The binder covered a surface formed by a largely hydrophobic helix face and a neighboring strand edge bordered by charged side chains. The target was a regulator of ribonuclease activity B domain-containing protein from the Bacteroidota/Chlorobiota group.

Target sequence: MDYNKRLLRELNARVLELININGNDYESKPIRFHFYSKDENQATNLSIELYEMGGKIKPVVKFEDRWSIVAEFNNIQIEKNDIDNFTDVMVSLAEEFDCSYDGWETEM

Starting binder, a 64-residue miniprotein: MSKEAKAFLEAKKLAEKLGSYTANIPVKIGDELFAIQVNFEKDKNGKLQEEIRPFKDPEEVLNQ

Backbone model:
């Protein structure tokens, strides 16, 4: 497993600790993955791929010198294995499209 | 209880009092500095809602 993916898996563990202290979320909650790119075409290509994976894609918007991509998934469990597996995939997709992965978010 | 958990719970208490609050909780993993951002906001019913987002600090300084 590459070094960046191991660091992000550790970060996921820290986030899940906070979610657990807040009182586990047994309800399905959407998870939104964030990316950015300096190239509008690559941002569009990545968003198409994320859509084909089942993601709900927010409009690709320019913020300062880069394009923001946000993909929402409703089929991810808020638990370590599922979050890590999806994070690994998202990091690999960002690399494939020369985009930067910028984390995930959810409601608690 | 970890320092991150204590910071989270304190931020939640502030948000209950203030109606909204944003905390950026630093987390060091190996040699990298991350942050966990937590946004607290009361909805129209007065219920505190929370969003949580881990992210890495901007890399411009580290890549120079």
């Amino acid at each position: 497993m590459d070094y960046n993916k191991r660091l992000l898996r550790e970060l996921n563990a820290r986030v899940l600790e906070l979610i657990n202290i807040n009182g586990n979320d047994y309800e399905s909650k959407p998870i939104r993955f964030h990316f950015y790119s300096k190239d509008e075409n690559q941002a569009t290509n990545l968003s198409i791929e994320l859509y084909e994976m089942g993601g709900k894609i927010k409009p690709v918007v320019k913020f300062e010198d880069r394009w923001s991509i946000v993909a929402e998934f409703n089929n991810i469990q808020i638990e370590k294995n599922d979050i890590d597996n999806f994070t690994d995939v998202m990091v690999s997709l960002a690399e494939e499209f020369d985009c930067s992965y910028d984390g995930w978010e959810t409601e608690m | 209880m970890s320092k991150e958990a204590k910071a989270f719970l304190e931020a939640k208490k502030l948000a209950e009092k203030l109606g909204s609050y944003t905390a950026n909780i630093p987390v060091k993993i190996g040699d990298e500095l991350f942050a966990i951002q937590v946004n607290f906001e009361k909805d129209k019913n007065g219920k505190l809602q929370e969003e949580i987002r881990p992210f890495k600090d901007p890399e411009e300084v580290l890549n120079q």

All structures and binding outcomes here were computed, and none was checked by experiment. Each variant introduced substitutions into the running best, initially the starting binder, and was compared with it.

## Variant 1

In Lys12His + Ile36Trp, the binder's helical Lys12 had hydrogen-bonded to target Asn22, while Ile36, on the second strand, had rested on target Leu11, Arg14, Val15 and Leu18. The predicted effect was strongly unfavorable for binding. No reliable complex emerged. Tryptophan may have been too bulky against the helix, though the histidine could also have contributed.

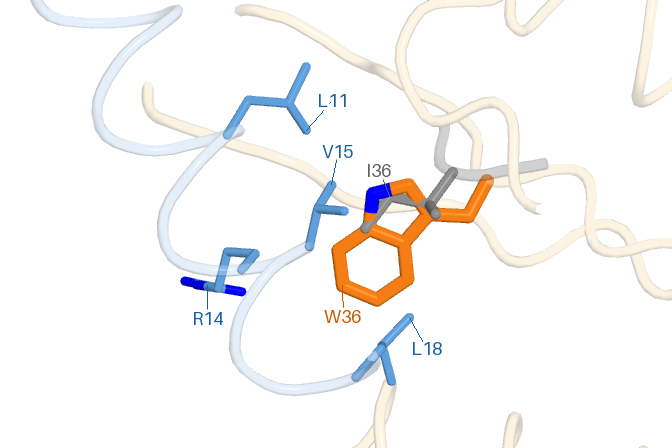
Ile36Trp, with the old side chain gray, the new one orange, and target Leu11, Arg14, Val15 and Leu18 blue. The close-ups each come from a single predicted structure, whose polar contacts are dashed; the text goes by what most predictions agree on, which may be fewer bonds.

## Variant 2

Ile29Ser + Phe55His replaced a first-strand isoleucine lying against target Glu10 and Leu11, and a third-strand phenylalanine that grazed target Leu11 and Asp102. Predicted association was heavily disfavored relative to the running best. The binder could not be placed with confidence. Both substitutions added polarity, plausibly depriving target Leu11 of hydrophobic cover.

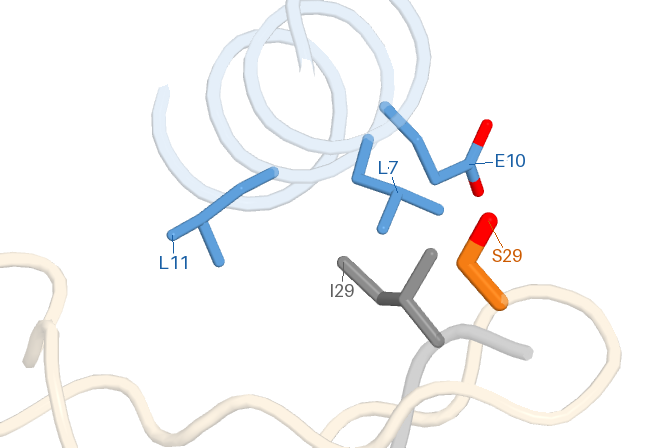
Ile29Ser beside target Leu7, Glu10 and Leu11.

## Variant 3

Binding was evaluated for Phe34Tyr + Arg53Ile. Binder Phe34 had covered target Leu7 and Leu11. Arg53 had contacted target His34 and Glu105, and held Asp102 through a salt bridge and a hydrogen bond to its backbone.

The pair hurt predicted binding. Tyr34 kept both leucine contacts, but Ile53 only brushed target Trp104 and Glu105, making the lost charge pairing the likelier cause.

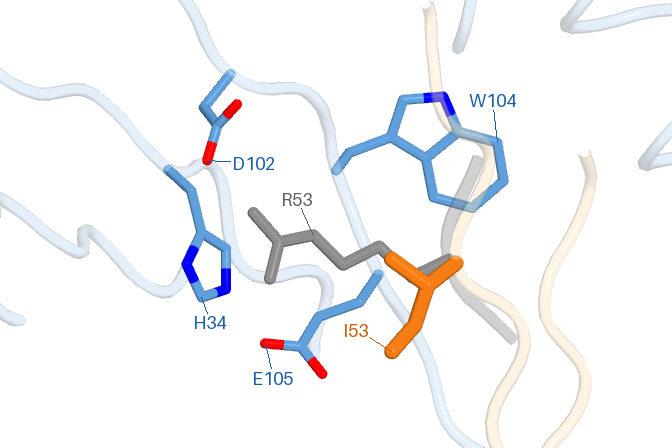
Arg53Ile with target His34, Asp102, Trp104 and Glu105.

## Variant 4

Ile25Val + Glu51Pro altered an isoleucine in faint contact with target Leu18, and a third-strand glutamate that paired with target Arg32 but sat near the like-charged Glu105 and Glu107. This variant was predicted to be a far weaker binder, with no dependable pose. Proline restricts the backbone and may have distorted the strand that paired with the target, although its effect was not isolated.

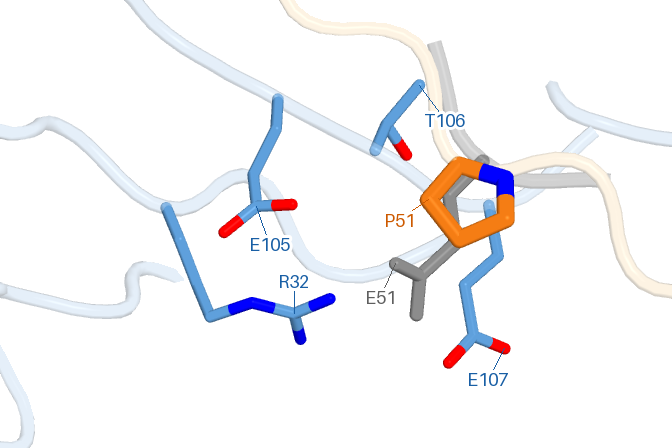
Glu51Pro with target Arg32, Glu105, Thr106 and Glu107.

## Variant 5

Ile36Tyr + Phe55Leu revisited the binder's isoleucine on the target helix and its phenylalanine near target Leu11 and Asp102. The result was a large predicted regression, leaving the binding mode unresolved. Both aromatic replacements at position 36 had now accompanied such a loss, suggesting limited room there, though neither was tried alone.

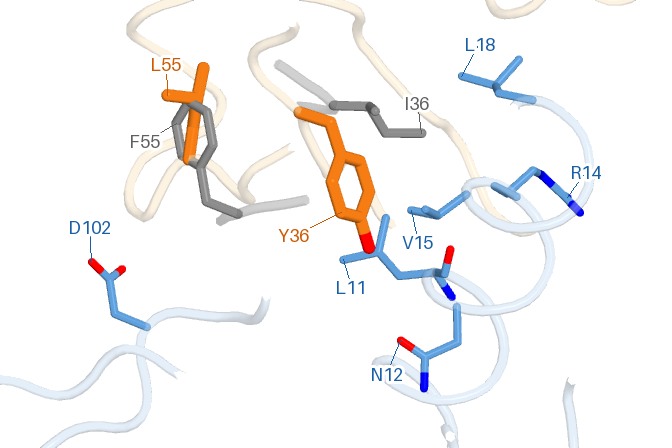
Ile36Tyr + Phe55Leu overlaid on the earlier design's pose, near target Leu11, Arg14, Val15, Leu18 and Asp102.

## Variant 6

Phe34Ser + Arg53Ile removed the binder's ring from target Leu7 and Leu11, along with the arginine paired with target Asp102. Binding was expected to fall sharply, and no trustworthy pose was found. Variant 3 differed only in having tyrosine at position 34 and had kept its pose, so serine probably left the leucines too poorly covered.

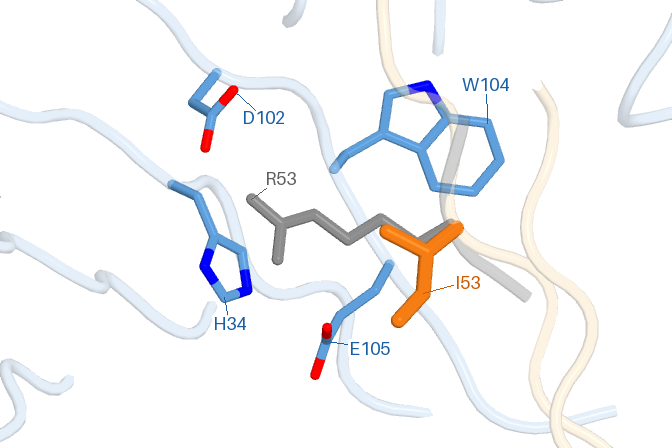
Arg53Ile overlaid on the earlier design's pose, with target His34, Asp102, Trp104 and Glu105.

## Variant 7

Gln49Phe + Glu51Tyr changed the third strand, where Gln49 had lacked a lasting target contact and Glu51 had bridged to target Arg32 near Glu105 and Glu107. The computed effect was favorable for binding, and this became the running best.

Phe49 lay against target Glu107 and Tyr51 against Glu105, while binder Glu4 gained a salt bridge to target Arg14. Added packing and relief of charge repulsion probably outweighed the lost Arg32 pairing.

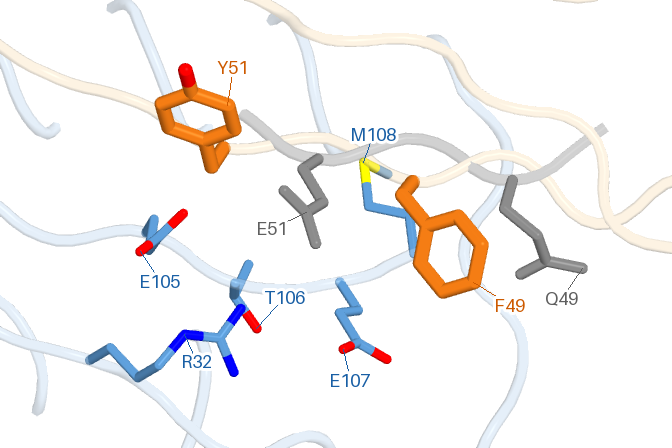
Gln49Phe + Glu51Tyr with target Arg32, Glu105, Thr106, Glu107 and Met108.

## Variant 8

In Val38Phe + Glu50Ala, the second-strand valine had made no consistent target contact, and the glutamate had leaned on target Met108. Modelled association was favored over the running best, and both substitutions were carried forward.

The pose shifted. Phe38 settled on target Val15 and Leu18, while Ala50 kept Met108 and formed a backbone hydrogen bond with target Thr106. In the binder's helix, Ala5 reached target Ile21, Phe8 reached Ile19 and Lys12 reached Met108. The contacts of Phe8 and Lys12 with target Asn22 disappeared, as did the Glu4 salt bridge. Fuller hydrophobic packing plausibly explained the gain, but neither substitution could be credited alone.

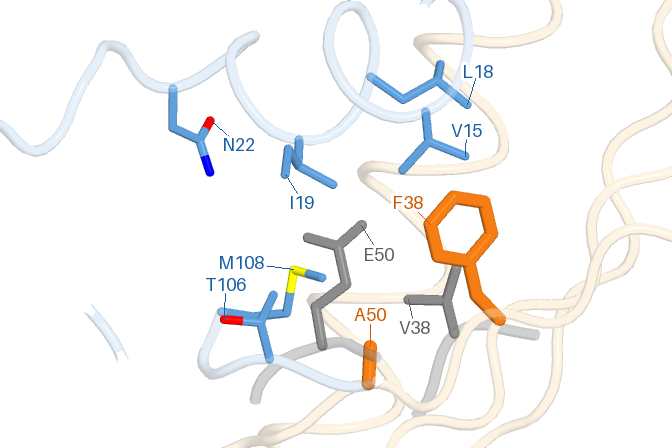
Val38Phe + Glu50Ala with target Val15, Leu18, Ile19, Asn22, Thr106 and Met108.

## Variant 9

Ile29Val + Leu33Ile was evaluated next. Binder Ile29 had touched target Glu10 and Leu11, whereas Leu33 had no stable partner on the target. The pair neither helped nor hurt predicted binding and was not kept. Val29 contacted target Leu7 and Glu10, apparently an even trade of one leucine for another, and Ile33 stayed out of the interface.

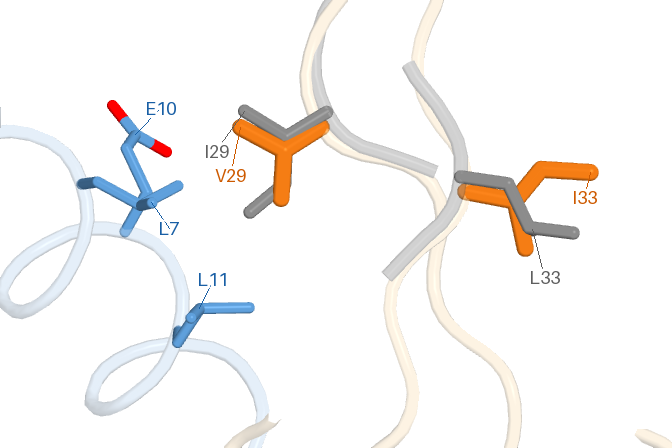
Ile29Val + Leu33Ile with target Leu7, Glu10 and Leu11.

## Variant 10

Phe34Val + Tyr51Met replaced the ring over target Leu7 and Leu11, and a tyrosine that now lay against target His34 and Glu105 and hydrogen-bonded to Asp102. The variant was a weaker predicted binder than the running best.

Met51 lost that hydrogen bond but spread across target His34 and Asp102 through Glu105. Val34 scarcely reached Leu11, and binder Val27 lost target Arg14. As with serine, a small residue at position 34 seemed inadequate.

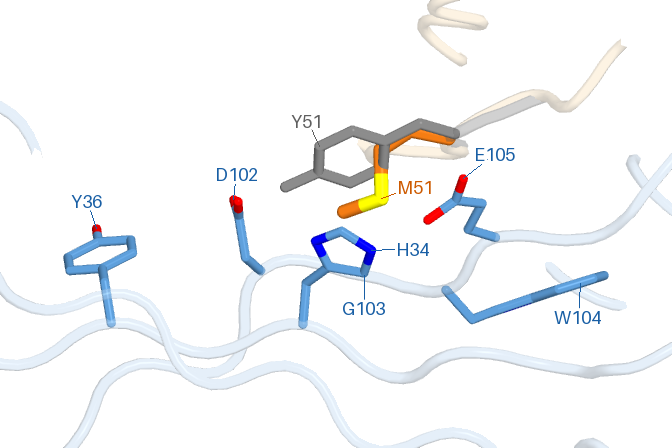
Tyr51Met with target His34, Tyr36, Asp102, Gly103, Trp104 and Glu105.

## Variant 11

Lys12Asn + Arg53Lys changed the binder's lysine on target Met108 and its arginine paired with target Asp102. The prediction showed essentially no change, and the running best stayed. Asn12 only skimmed target Asn22 and Met108, and binder Ala5 lost target Ile21. Lys53 preserved the salt bridge, suggesting that either positive side chain could serve.

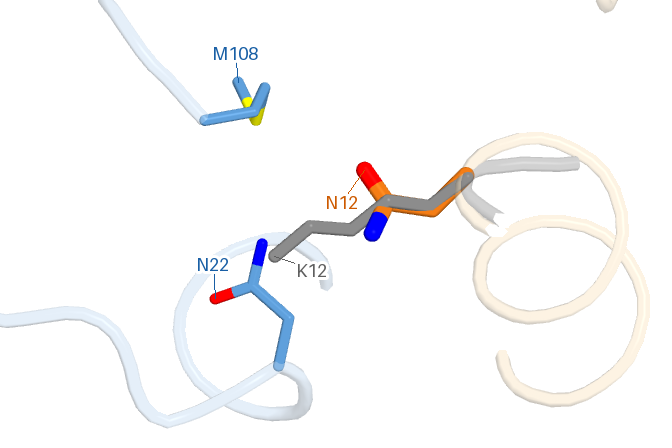
Lys12Asn near target Asn22 and Met108.

## Variant 12

In Phe8Leu + Phe40Trp, binder Phe8 had covered target Leu18 and Ile19, and Phe40 had met target Met108. Binding was expected to fall. Leu8 retained only Leu18, and Trp40 hardly reached Met108. Binder Ala5 also lost target Ile21, and Leu48 lost Met108. Shrinking one side chain while enlarging the other apparently loosened this hydrophobic cluster.

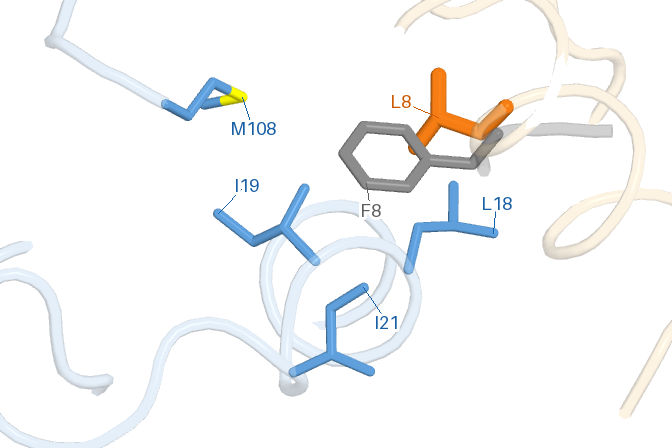
Phe8Leu with target Leu18, Ile19, Ile21 and Met108.

## Variant 13

Phe34Tyr + Phe49Arg altered the ring on target Leu7 and Leu11, and another spanning target Pro30, Arg32 and Glu105 through Glu107. The modelled effect was neutral, and neither substitution was retained.

Tyr34 kept the leucines and hydrogen-bonded to target Tyr3, while binder Glu32 lost its bond to that residue. Arg49 formed salt bridges with target Glu105 and Glu107, but lost Pro30 and approached the positive Arg32. These gains and losses may have cancelled.

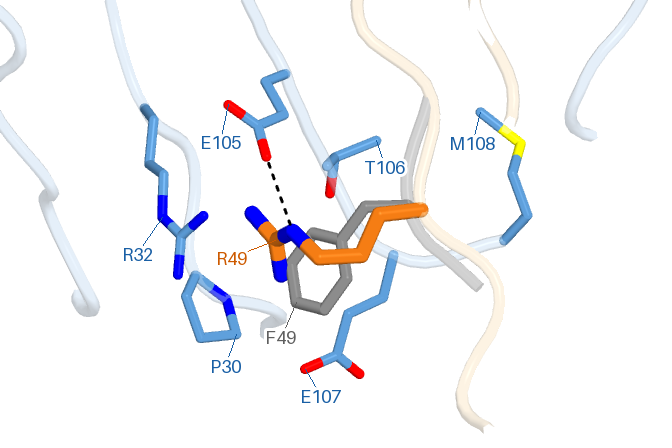
Phe49Arg with target Pro30, Arg32, Glu105, Thr106, Glu107 and Met108.

## Variant 14

Phe49Asn + Tyr51Met removed both third-strand rings that had rested on target Glu105 and its neighbors. Predicted association was on par with the running best, which remained in place.

Asn49 hydrogen-bonded to target Arg32 and the Glu107 backbone, and Met51 again lay along the target strand. Binder Lys47 gained a salt bridge to target Glu107, and Phe38 reached target Met108 as Leu48 left it. Methionine's acceptability here pointed toward Val34 as the problem in variant 10.

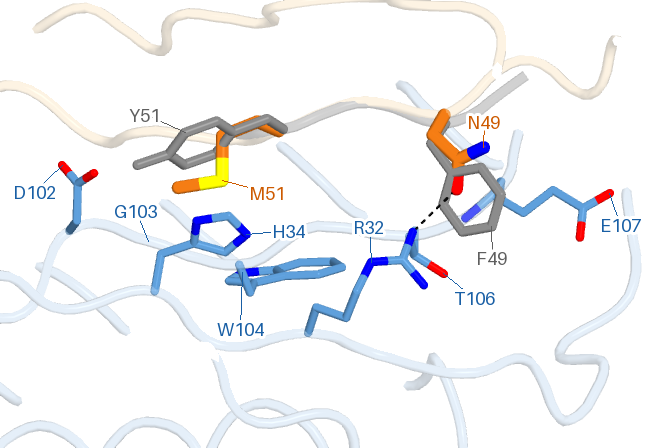
Phe49Asn + Tyr51Met with target Arg32, His34, Asp102, Gly103, Trp104, Thr106 and Glu107.

## Variant 15

Ala5Glu + Ala35Val changed a helical alanine touching target Ile21 and a second-strand alanine with no persistent target contact. Predicted binding benefited, and this became the running best. Glu5 still touched Ile21, and Val35 remained uninvolved with the target, so the contacts did not explain the gain. Valine's preference for strands might have steadied the binder's fold.

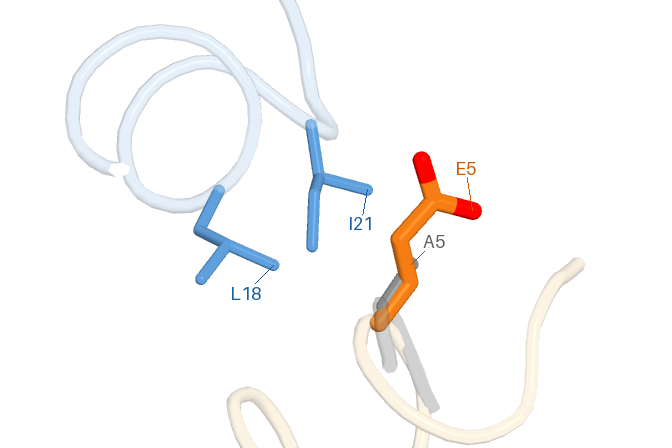
Ala5Glu beside target Leu18 and Ile21.

## Variant 16

In Phe34Tyr + Glu41Tyr, binder Phe34 had covered target Leu7 and Leu11, while Glu41 had no regular target partner. The variant was computed to bind about as well as the running best and was not adopted. Tyr34 kept both leucines. Tyr41 hydrogen-bonded to target Arg32 and Glu105, but binder Phe49 lost Glu105, suggesting an exchange of contacts with no net gain.

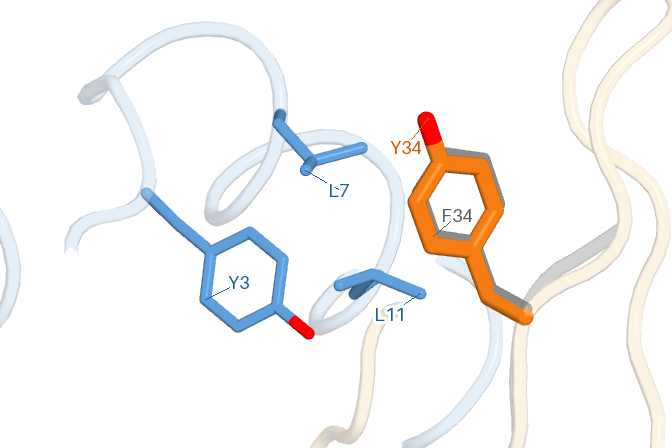
Phe34Tyr with target Tyr3, Leu7 and Leu11.

## The resulting design

The best design was variant 15, carrying Ala5Glu + Ala35Val + Val38Phe + Gln49Phe + Glu50Ala + Glu51Tyr. It had a confidently modelled interface and far better predicted binding than the starting binder.

Final sequence: MSKEEKAFLEAKKLAEKLGSYTANIPVKIGDELFVIQFNFEKDKNGKLFAYIRPFKDPEEVLNQ

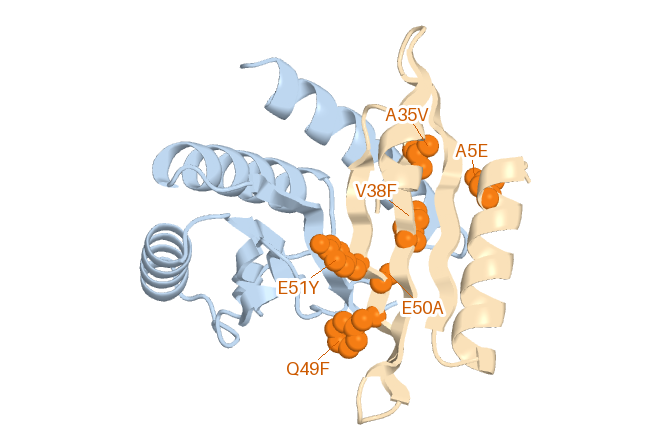
The whole final complex, with the target pale blue, the binder pale orange, and side chains differing from the start as orange spheres.

Against the target helix, from Leu7 to Ile19, the predictions favored well-fitted hydrophobic side chains: phenylalanine or tyrosine at binder position 34, isoleucine at 36, isoleucine or valine at 29, and phenylalanine at 8 and 38. Binder Phe40 covered the nearby target Met108.

At the strand edge, they favored backbone pairing of binder Leu48, Ala50 and Ile52 with target Met108, Thr106 and Trp104, plus a positive residue at 53 facing target Asp102. Phe49 and Tyr51 suited this surface, although arginine or asparagine at 49 and methionine at 51 were tolerated in the combinations tried.

With the caution that substitutions always came in pairs, the predictions argued against small residues at binder position 34, large aromatics at 36, serine at 29, proline or glutamate at 51, and loss of the positive charge at 53.